User: The target is a plasmid stabilization system protein from Alphaproteobacteria: MTPKAVIFTPEALQDISDIYDWISSQGGAAIAASYLTRLESYCLCFDLLPERGSLRHDLRKGLRVTSFERRITLTSVVTQTEVIFVRLFRRGRDWEALVRTETD
The starting binder is a nanobody, numbered sequentially: EVQLVESGGGLVQPGGSLRLSCAASGRNFRYYNMGWYRQAPGKGRELVAGIRMLSGSTGYADSVKGRFTISRDNAKNTLYLQMNSLRPEDTAVYYCAFSRALSFGGPSEGNSYWGQGTLVTVSS

Backbone model:
């Protein structure tokens, strides 16, 4: 079994920065840093188990959706060699509507 | 777009020290996977040290553990490699790389921005 590269789009990196700022404003920098550490471990596991979450072809062909610690919705697509995290959405955003707008 | 410029290479005697720097341009500096790689003559490029994008945790190749230290200065957008107790087998061109990939090496290398390299020669 060959691990896939786990990639973040430029938009996903910006989403991560925004999520850090949001968590930090709610609970402080230490809590935000701890959360990102756990998020990293979670995302890394997709290298060998890339087909986690719910497949949502209705939103975008091949799109997978998962939740982390009930705070973050992650969207991803899987290729032969990569797992690509497309966007990450904090709790409280209507992420499904946003994904439909971006796809359409 | 991220542009990377390495500096700090040179000639040093065995047992000596050098500090490499990698100045980065671009946004979101602290959210890239950051690595130092090296390539000795006639060999492939290998990962030497890395800082993970989200946690900031560091890791090292077995051949350099205890001798090399990776660090970064987010205010200066600069990545460092402190190299102590240098050996002739450390002679190589050293490259920094920043990546949107979470993992280092292997399939992730094609997803990286690379510097031009800086030569380190360890010789009497």
């Amino acid at each position: 079994m060959t691990p896939k590269a786990v990639i973040f789009t430029p938009e996903a990196l910006q989403d991560i920065s925004d999520i850090y700022d949001w968590i930090s404003s709610q609970g402080g920098a230490a809590i935000a840093a701890s959360y990102l550490t756990r998020l990293e471990s979670y995302c890394l596991c997709f290298d060998l188990l890339p087909e986690r979450g719910s497949l949502r072809h209705d939103l975008r062909k091949g799109l997978r959706v998962t939740s982390f610690e009930r705070r973050i919705t992650l969207t991803s697509v899987v290729t032969q060699t990569e797992v690509i995290f497309v966007r990450l959405f904090r709790r409280g955003r209507d992420w499904e509507a946003l994904v439909r707008t971006e796809t359409d | 777009e991220v542009q990377l410029v390495e500096s700090g290479g040179g000639l040093v005697q065995p047992g000596g020290s050098l500090r490499l720097s990698c100045a980065a341009s671009g946004r979101n500096f602290r959210y890239y996977n950051m690595g130092w790689y090296r390539q000795a003559p006639g060999k492939g490029r290998e990962l030497v040290a890395g800082i993970r994008m989200l946690s900031g945790s560091t890791g090292y190749a077995d051949s350099v553990k205890g001798r090399f230290t990776i660090s970064r200065d987010n205010a200066k957008n600069t990545l460092y490699l402190q190299m102590n107790s240098l050996r002739p087998e450390d002679t190589a061109v050293y490259y920094c790389a920043f990546s949107r990939a979470l993992s280092f090496g292997g399939p992730s290398e094609g997803n990286s921005y690379w510097g031009q390299g800086t030569l380190v020669t360890v010789s009497s």
Where do they meet?

Model: The site spans a target strand, A5 to F8, and helical faces around L13 to Y20 and A33 to L44. All three nanobody CDR loops reach it. Every structure here, and every gain, loss or tie, is a computational estimate, not a measurement.

User: What does Y32S/S55Y do to binding?

Model: Predicted binding becomes far weaker, with no reliable pose. Binder Y32 rests on target L13, while S55 hydrogen-bonds to target E40. Shrinking the first or enlarging the second could be responsible.

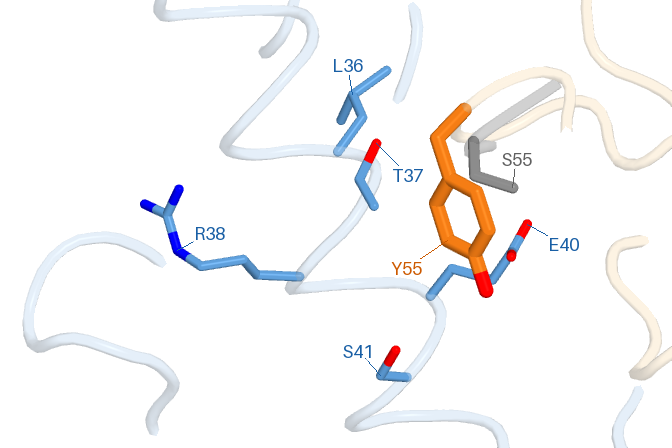
S55Y overlaid on the earlier pose near target T37 and E40, with the old side chain gray, the new orange and target residues blue. These views use one predicted model apiece and draw its polar contacts as dashes; the description keeps to bonds found in a majority of the models.

User: Does N28S/Y32H/R100Y weaken or strengthen the grip?

Model: It weakens the predicted grip greatly, leaving placement uncertain. Binder R100 pairs with target F8 backbone to backbone and adds a further hydrogen bond there, which tyrosine may not reproduce. The contact from Y32 to target L13 is also at stake, so blame is unresolved.

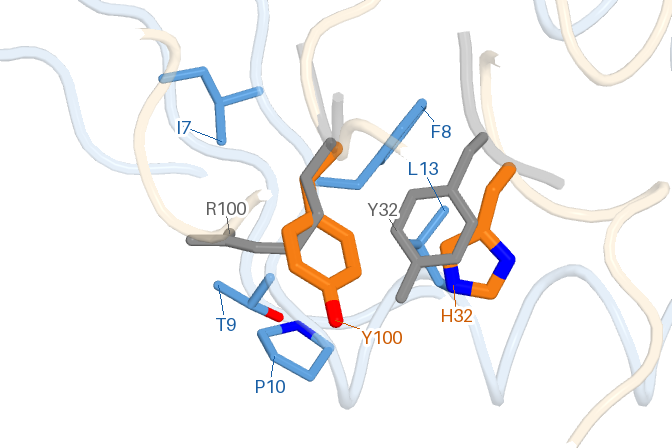
R100Y and Y32H near target F8, P10 and L13.

User: Does L54P show higher affinity than the incumbent, the best design so far?

Model: No, predicted affinity is far lower, without a dependable pose. Binder L54 nestles against target I16, L36 and L39, and its backbone hydrogen-bonds to E40. Proline has less reach and no backbone NH, so it probably compromises both roles.

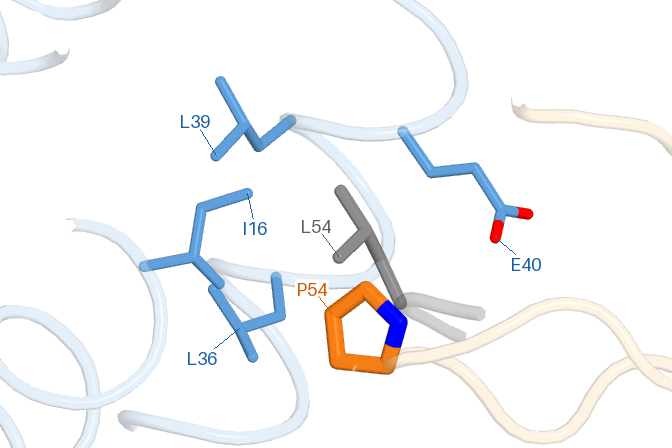
L54P overlaid near target I16, L36, L39 and E40.

User: Would binding suffer with L54E?

Model: Yes, severely in the prediction, and no clear pose emerges. Glutamate likely fares badly because it brings charge into a greasy patch beside the target's acidic E40.

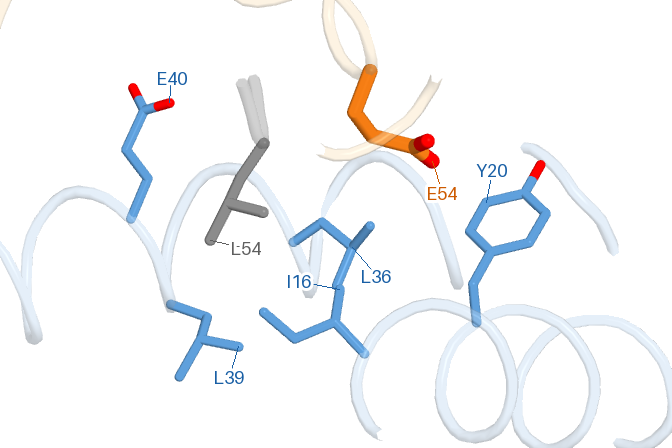
L54E overlaid near target I16, L36 and E40.

User: What follows from R52Y/S55R/N111M?

Model: Computed binding becomes much weaker, and the pose is unsettled. Binder R52 and S55 both meet target E40, and N111 touches target I7. Moving the arginine from 52 to 55 may disrupt that fit, though no substitution is isolated.

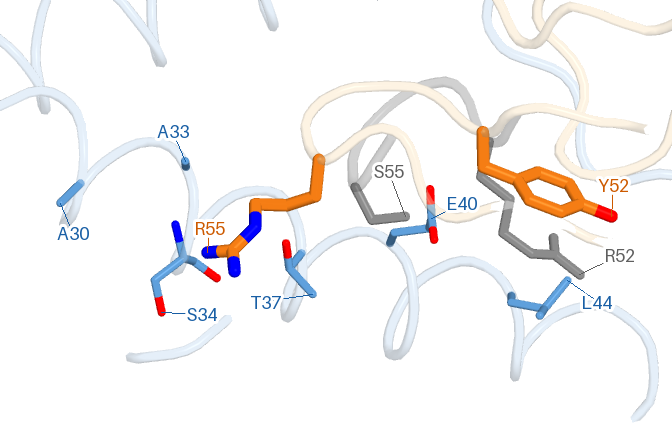
S55R and R52Y overlaid near target T37, E40 and L44.

User: Does Y31F loosen or tighten the hold?

Model: It tightens the modelled hold, and this mutant becomes the incumbent. The ring keeps target I16, S17 and L36 and now also meets Y20. Without its hydroxyl, it plausibly settles better into this largely nonpolar surface.

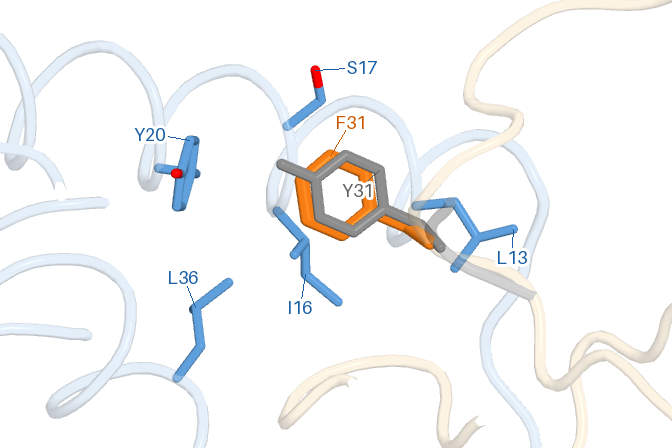
Y31F among target I16, S17, Y20 and L36.

User: Does G106A improve on the incumbent's affinity?

Model: No, predicted affinity is comparable, so the incumbent stays. Neither glycine nor alanine at this CDR3 position makes a lasting target contact.

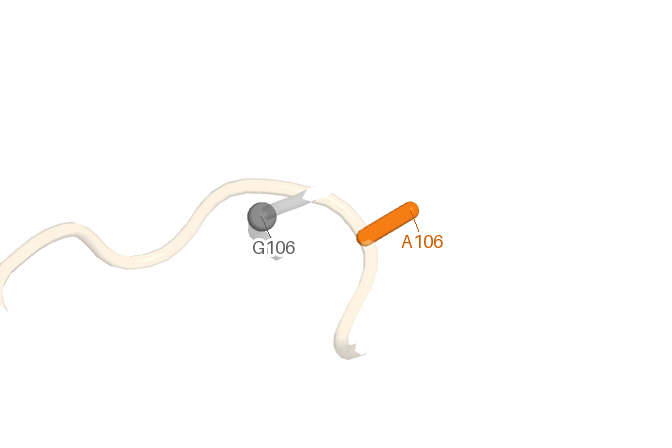
G106A, with no target residue close enough to draw.

User: Would R27G/L54E/S55K hurt binding?

Model: Yes, predicted binding suffers badly, with no trustworthy pose. Binder R27 has no stable contact to lose. L54E is already damaging alone, and a lysine at 55, although it could pair with target E40, brings no rescue.

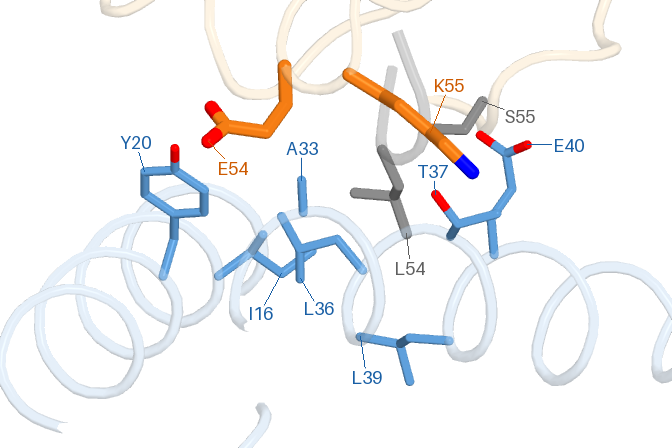
L54E and S55K overlaid near target L36, T37 and E40.

User: How does S55Y/S108V affect binding?

Model: Expected binding becomes far weaker, with no convincing placement. The binder gives up serines that hydrogen-bond to target E40 and E82, respectively. S55Y recurs in a weakened mutant, suggesting crowding, but is not tested alone.

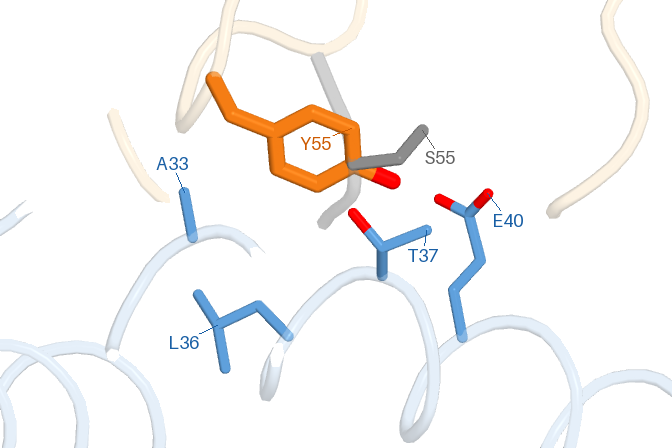
S55Y overlaid near target L36, T37 and E40.

User: Is the grip weaker or stronger with N28K/G106A?

Model: Stronger, as predicted, and both substitutions enter the incumbent. The contacts do not explain it: binder N28 loses a hydrogen bond to target Q14, R30 leaves target Y20, and neither new residue steadily touches the target. G106A is neutral alone, pointing to N28K or the combination.

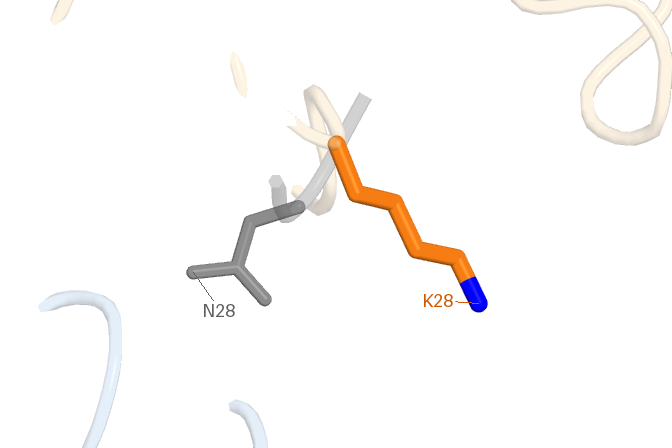
N28K, with the old binder overlaid on the new pose and no target residue nearby.

User: Does K28N/N33T/G110S raise affinity over the incumbent?

Model: Yes, computed affinity rises, making this the incumbent, with asparagine restored at 28. None of these positions holds the target directly, so loop reshaping is a possible cause. Binder R30 trades a hydrogen bond to target S17 and a salt bridge to D21 for packing on Y20. Binder R52 gains target L44, S103 gains target A5, and M53 leaves target F8.

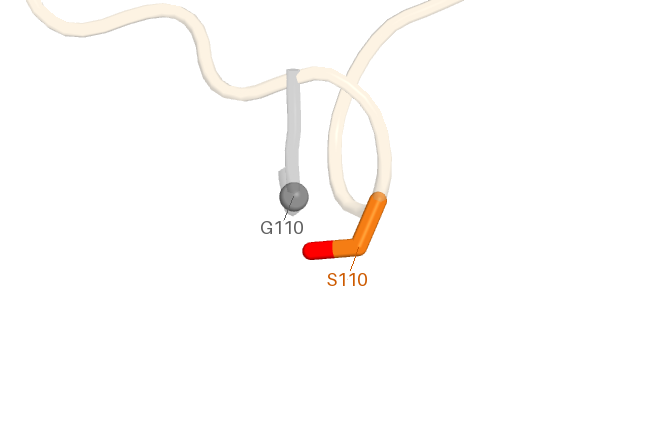
G110S, with no target residue within drawing range.

User: Would binding suffer under F31W/S55D?

Model: Yes, heavily, according to the prediction. Neither new residue keeps a stable contact, while binder R52 loses target E40 and L44, and L54 loses target L36. Tryptophan may be too large for phenylalanine's place, and aspartate may repel E40.

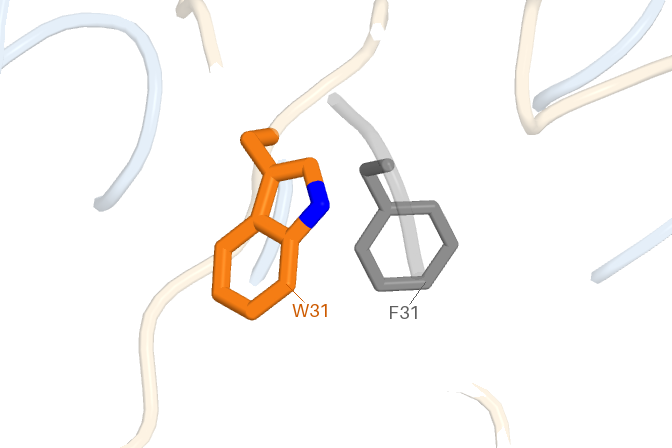
F31W, with the old binder overlaid on the new pose and no target residue nearby.

User: What is the consequence of F31L/L54Y/R100M?

Model: Modelled binding becomes much weaker. Binder L31 only grazes target L13, while Y54 shifts from target A33 onto I16 and Y20, keeping L36. Binder M100 retains the backbone pairing with target F8 but loses arginine's extra hydrogen bond and packing there. S55 gains target T37, apparently too little to compensate.

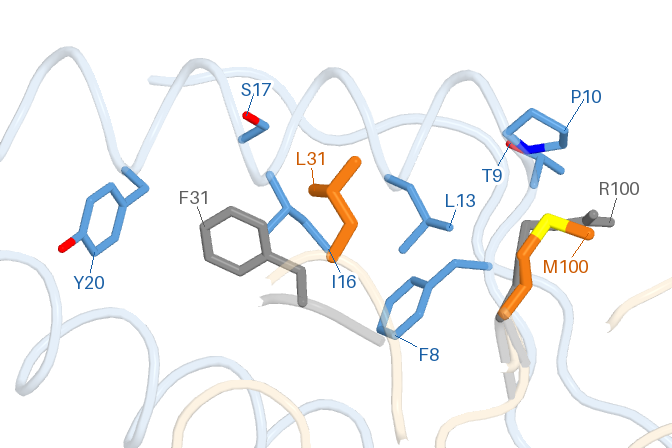
R100M and F31L near target F8, L13, I16 and Y20.

User: Does R30Y/R52Q strengthen or weaken the grip?

Model: It sharply weakens the predicted grip, and no firm pose results. Binder R30 lies against target Y20, and R52 against target E40 and L44. Losing their reach or positive charge could explain it.

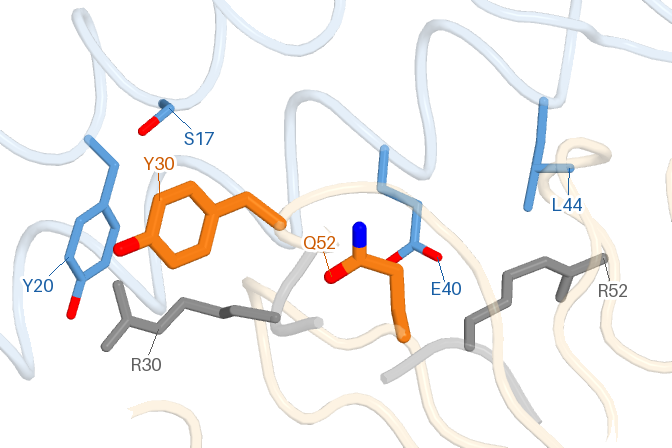
R52Q and R30Y near target Y20, E40 and L44.

User: Does S55Y/L102Y beat the incumbent in affinity?

Model: No, expected affinity falls far below it, and the pose is doubtful. Binder L102 pairs with the backbone of target V6 and fits among V6, F8, E40 and L44. Tyrosine may overfill that pocket, but S55Y confounds the comparison.

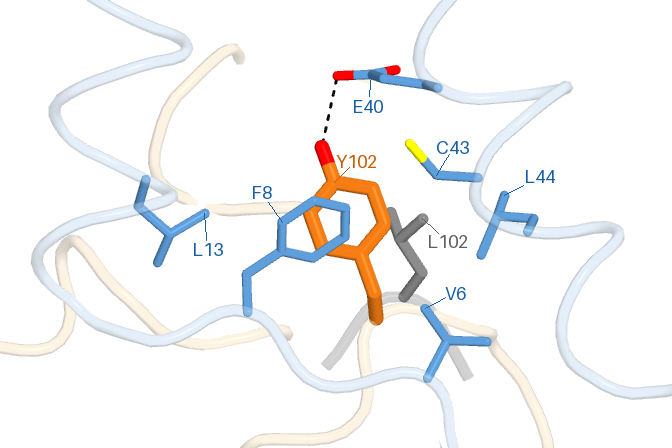
L102Y near target V6, F8, E40 and L44.

User: Would R30G/L102Y harm binding?

Model: Yes, predicted binding drops steeply, again without a credible pose. This strengthens the suspicion against tyrosine at 102, although glycine also removes the binder side chain that covers target Y20.

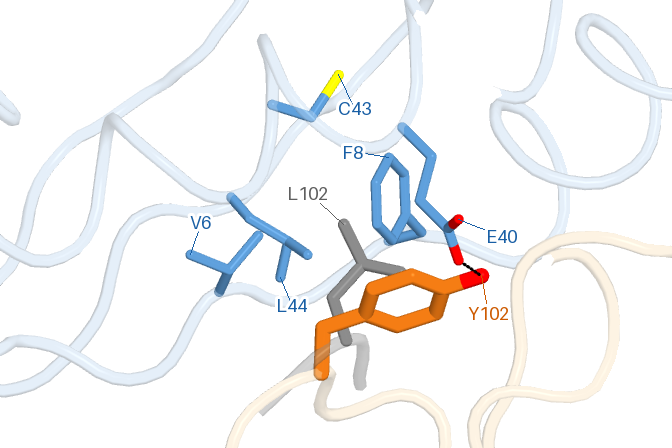
L102Y beside target V6, F8, C43 and L44.

User: What happens to binding with A101G/L102A?

Model: It becomes far weaker in the prediction. Binder position 101 still just brushes target V6 and I7. A102 keeps the backbone pairing and most neighbors but loses target E40. Elsewhere, binder F31, R52 and S103 lose target L36, L44 and A5, respectively. An underfilled pocket or a floppier loop may loosen the interface.

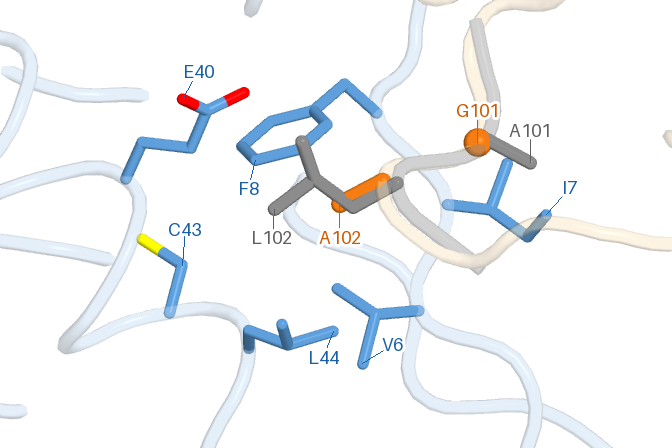
L102A and A101G near target V6, F8, E40 and L44.

User: Which design is best overall?

Model: The one carrying Y31F/N33T/G106A/G110S, predicted to bind far better than the start, with a confidently modelled interface: EVQLVESGGGLVQPGGSLRLSCAASGRNFRFYTMGWYRQAPGKGRELVAGIRMLSGSTGYADSVKGRFTISRDNAKNTLYLQMNSLRPEDTAVYYCAFSRALSFGAPSESNSYWGQGTLVTVSS

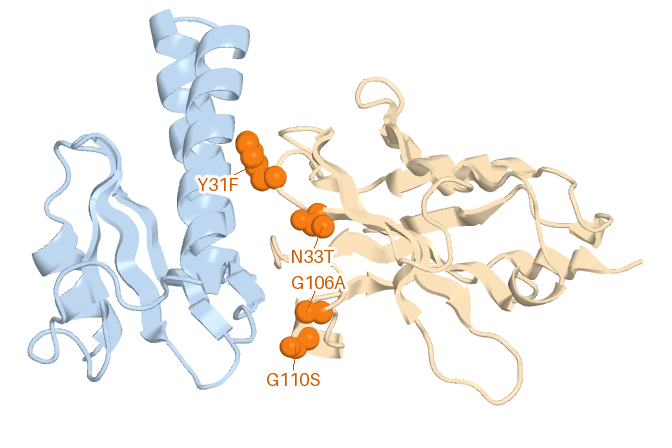
The final complex, with the target pale blue, the binder pale orange and side chains differing from the start as orange spheres.

User: What does this target want from a binder?

Model: The predictions favor a CDR3 that pairs with the backbone of target V6 and F8, with arginine at binder 100 adding a hydrogen bond and leucine at 102 filling the pocket beside target L44. On the helices, they favor phenylalanine at binder 31 against target I16, Y20 and L36, and leucine at 54 against target L36. The best design also keeps binder R30 on target Y20, Y32 on target L13, and R52 and a small hydrogen-bonding S55 at target E40.

They argue most directly against proline or glutamate at binder 54. Bulky or charged residues at 55, tryptophan or leucine at 31, and tyrosine or alanine at 102 also look unfavorable, though only in combined substitutions. Loop positions without direct contact are worth varying, since predicted gains arise there too.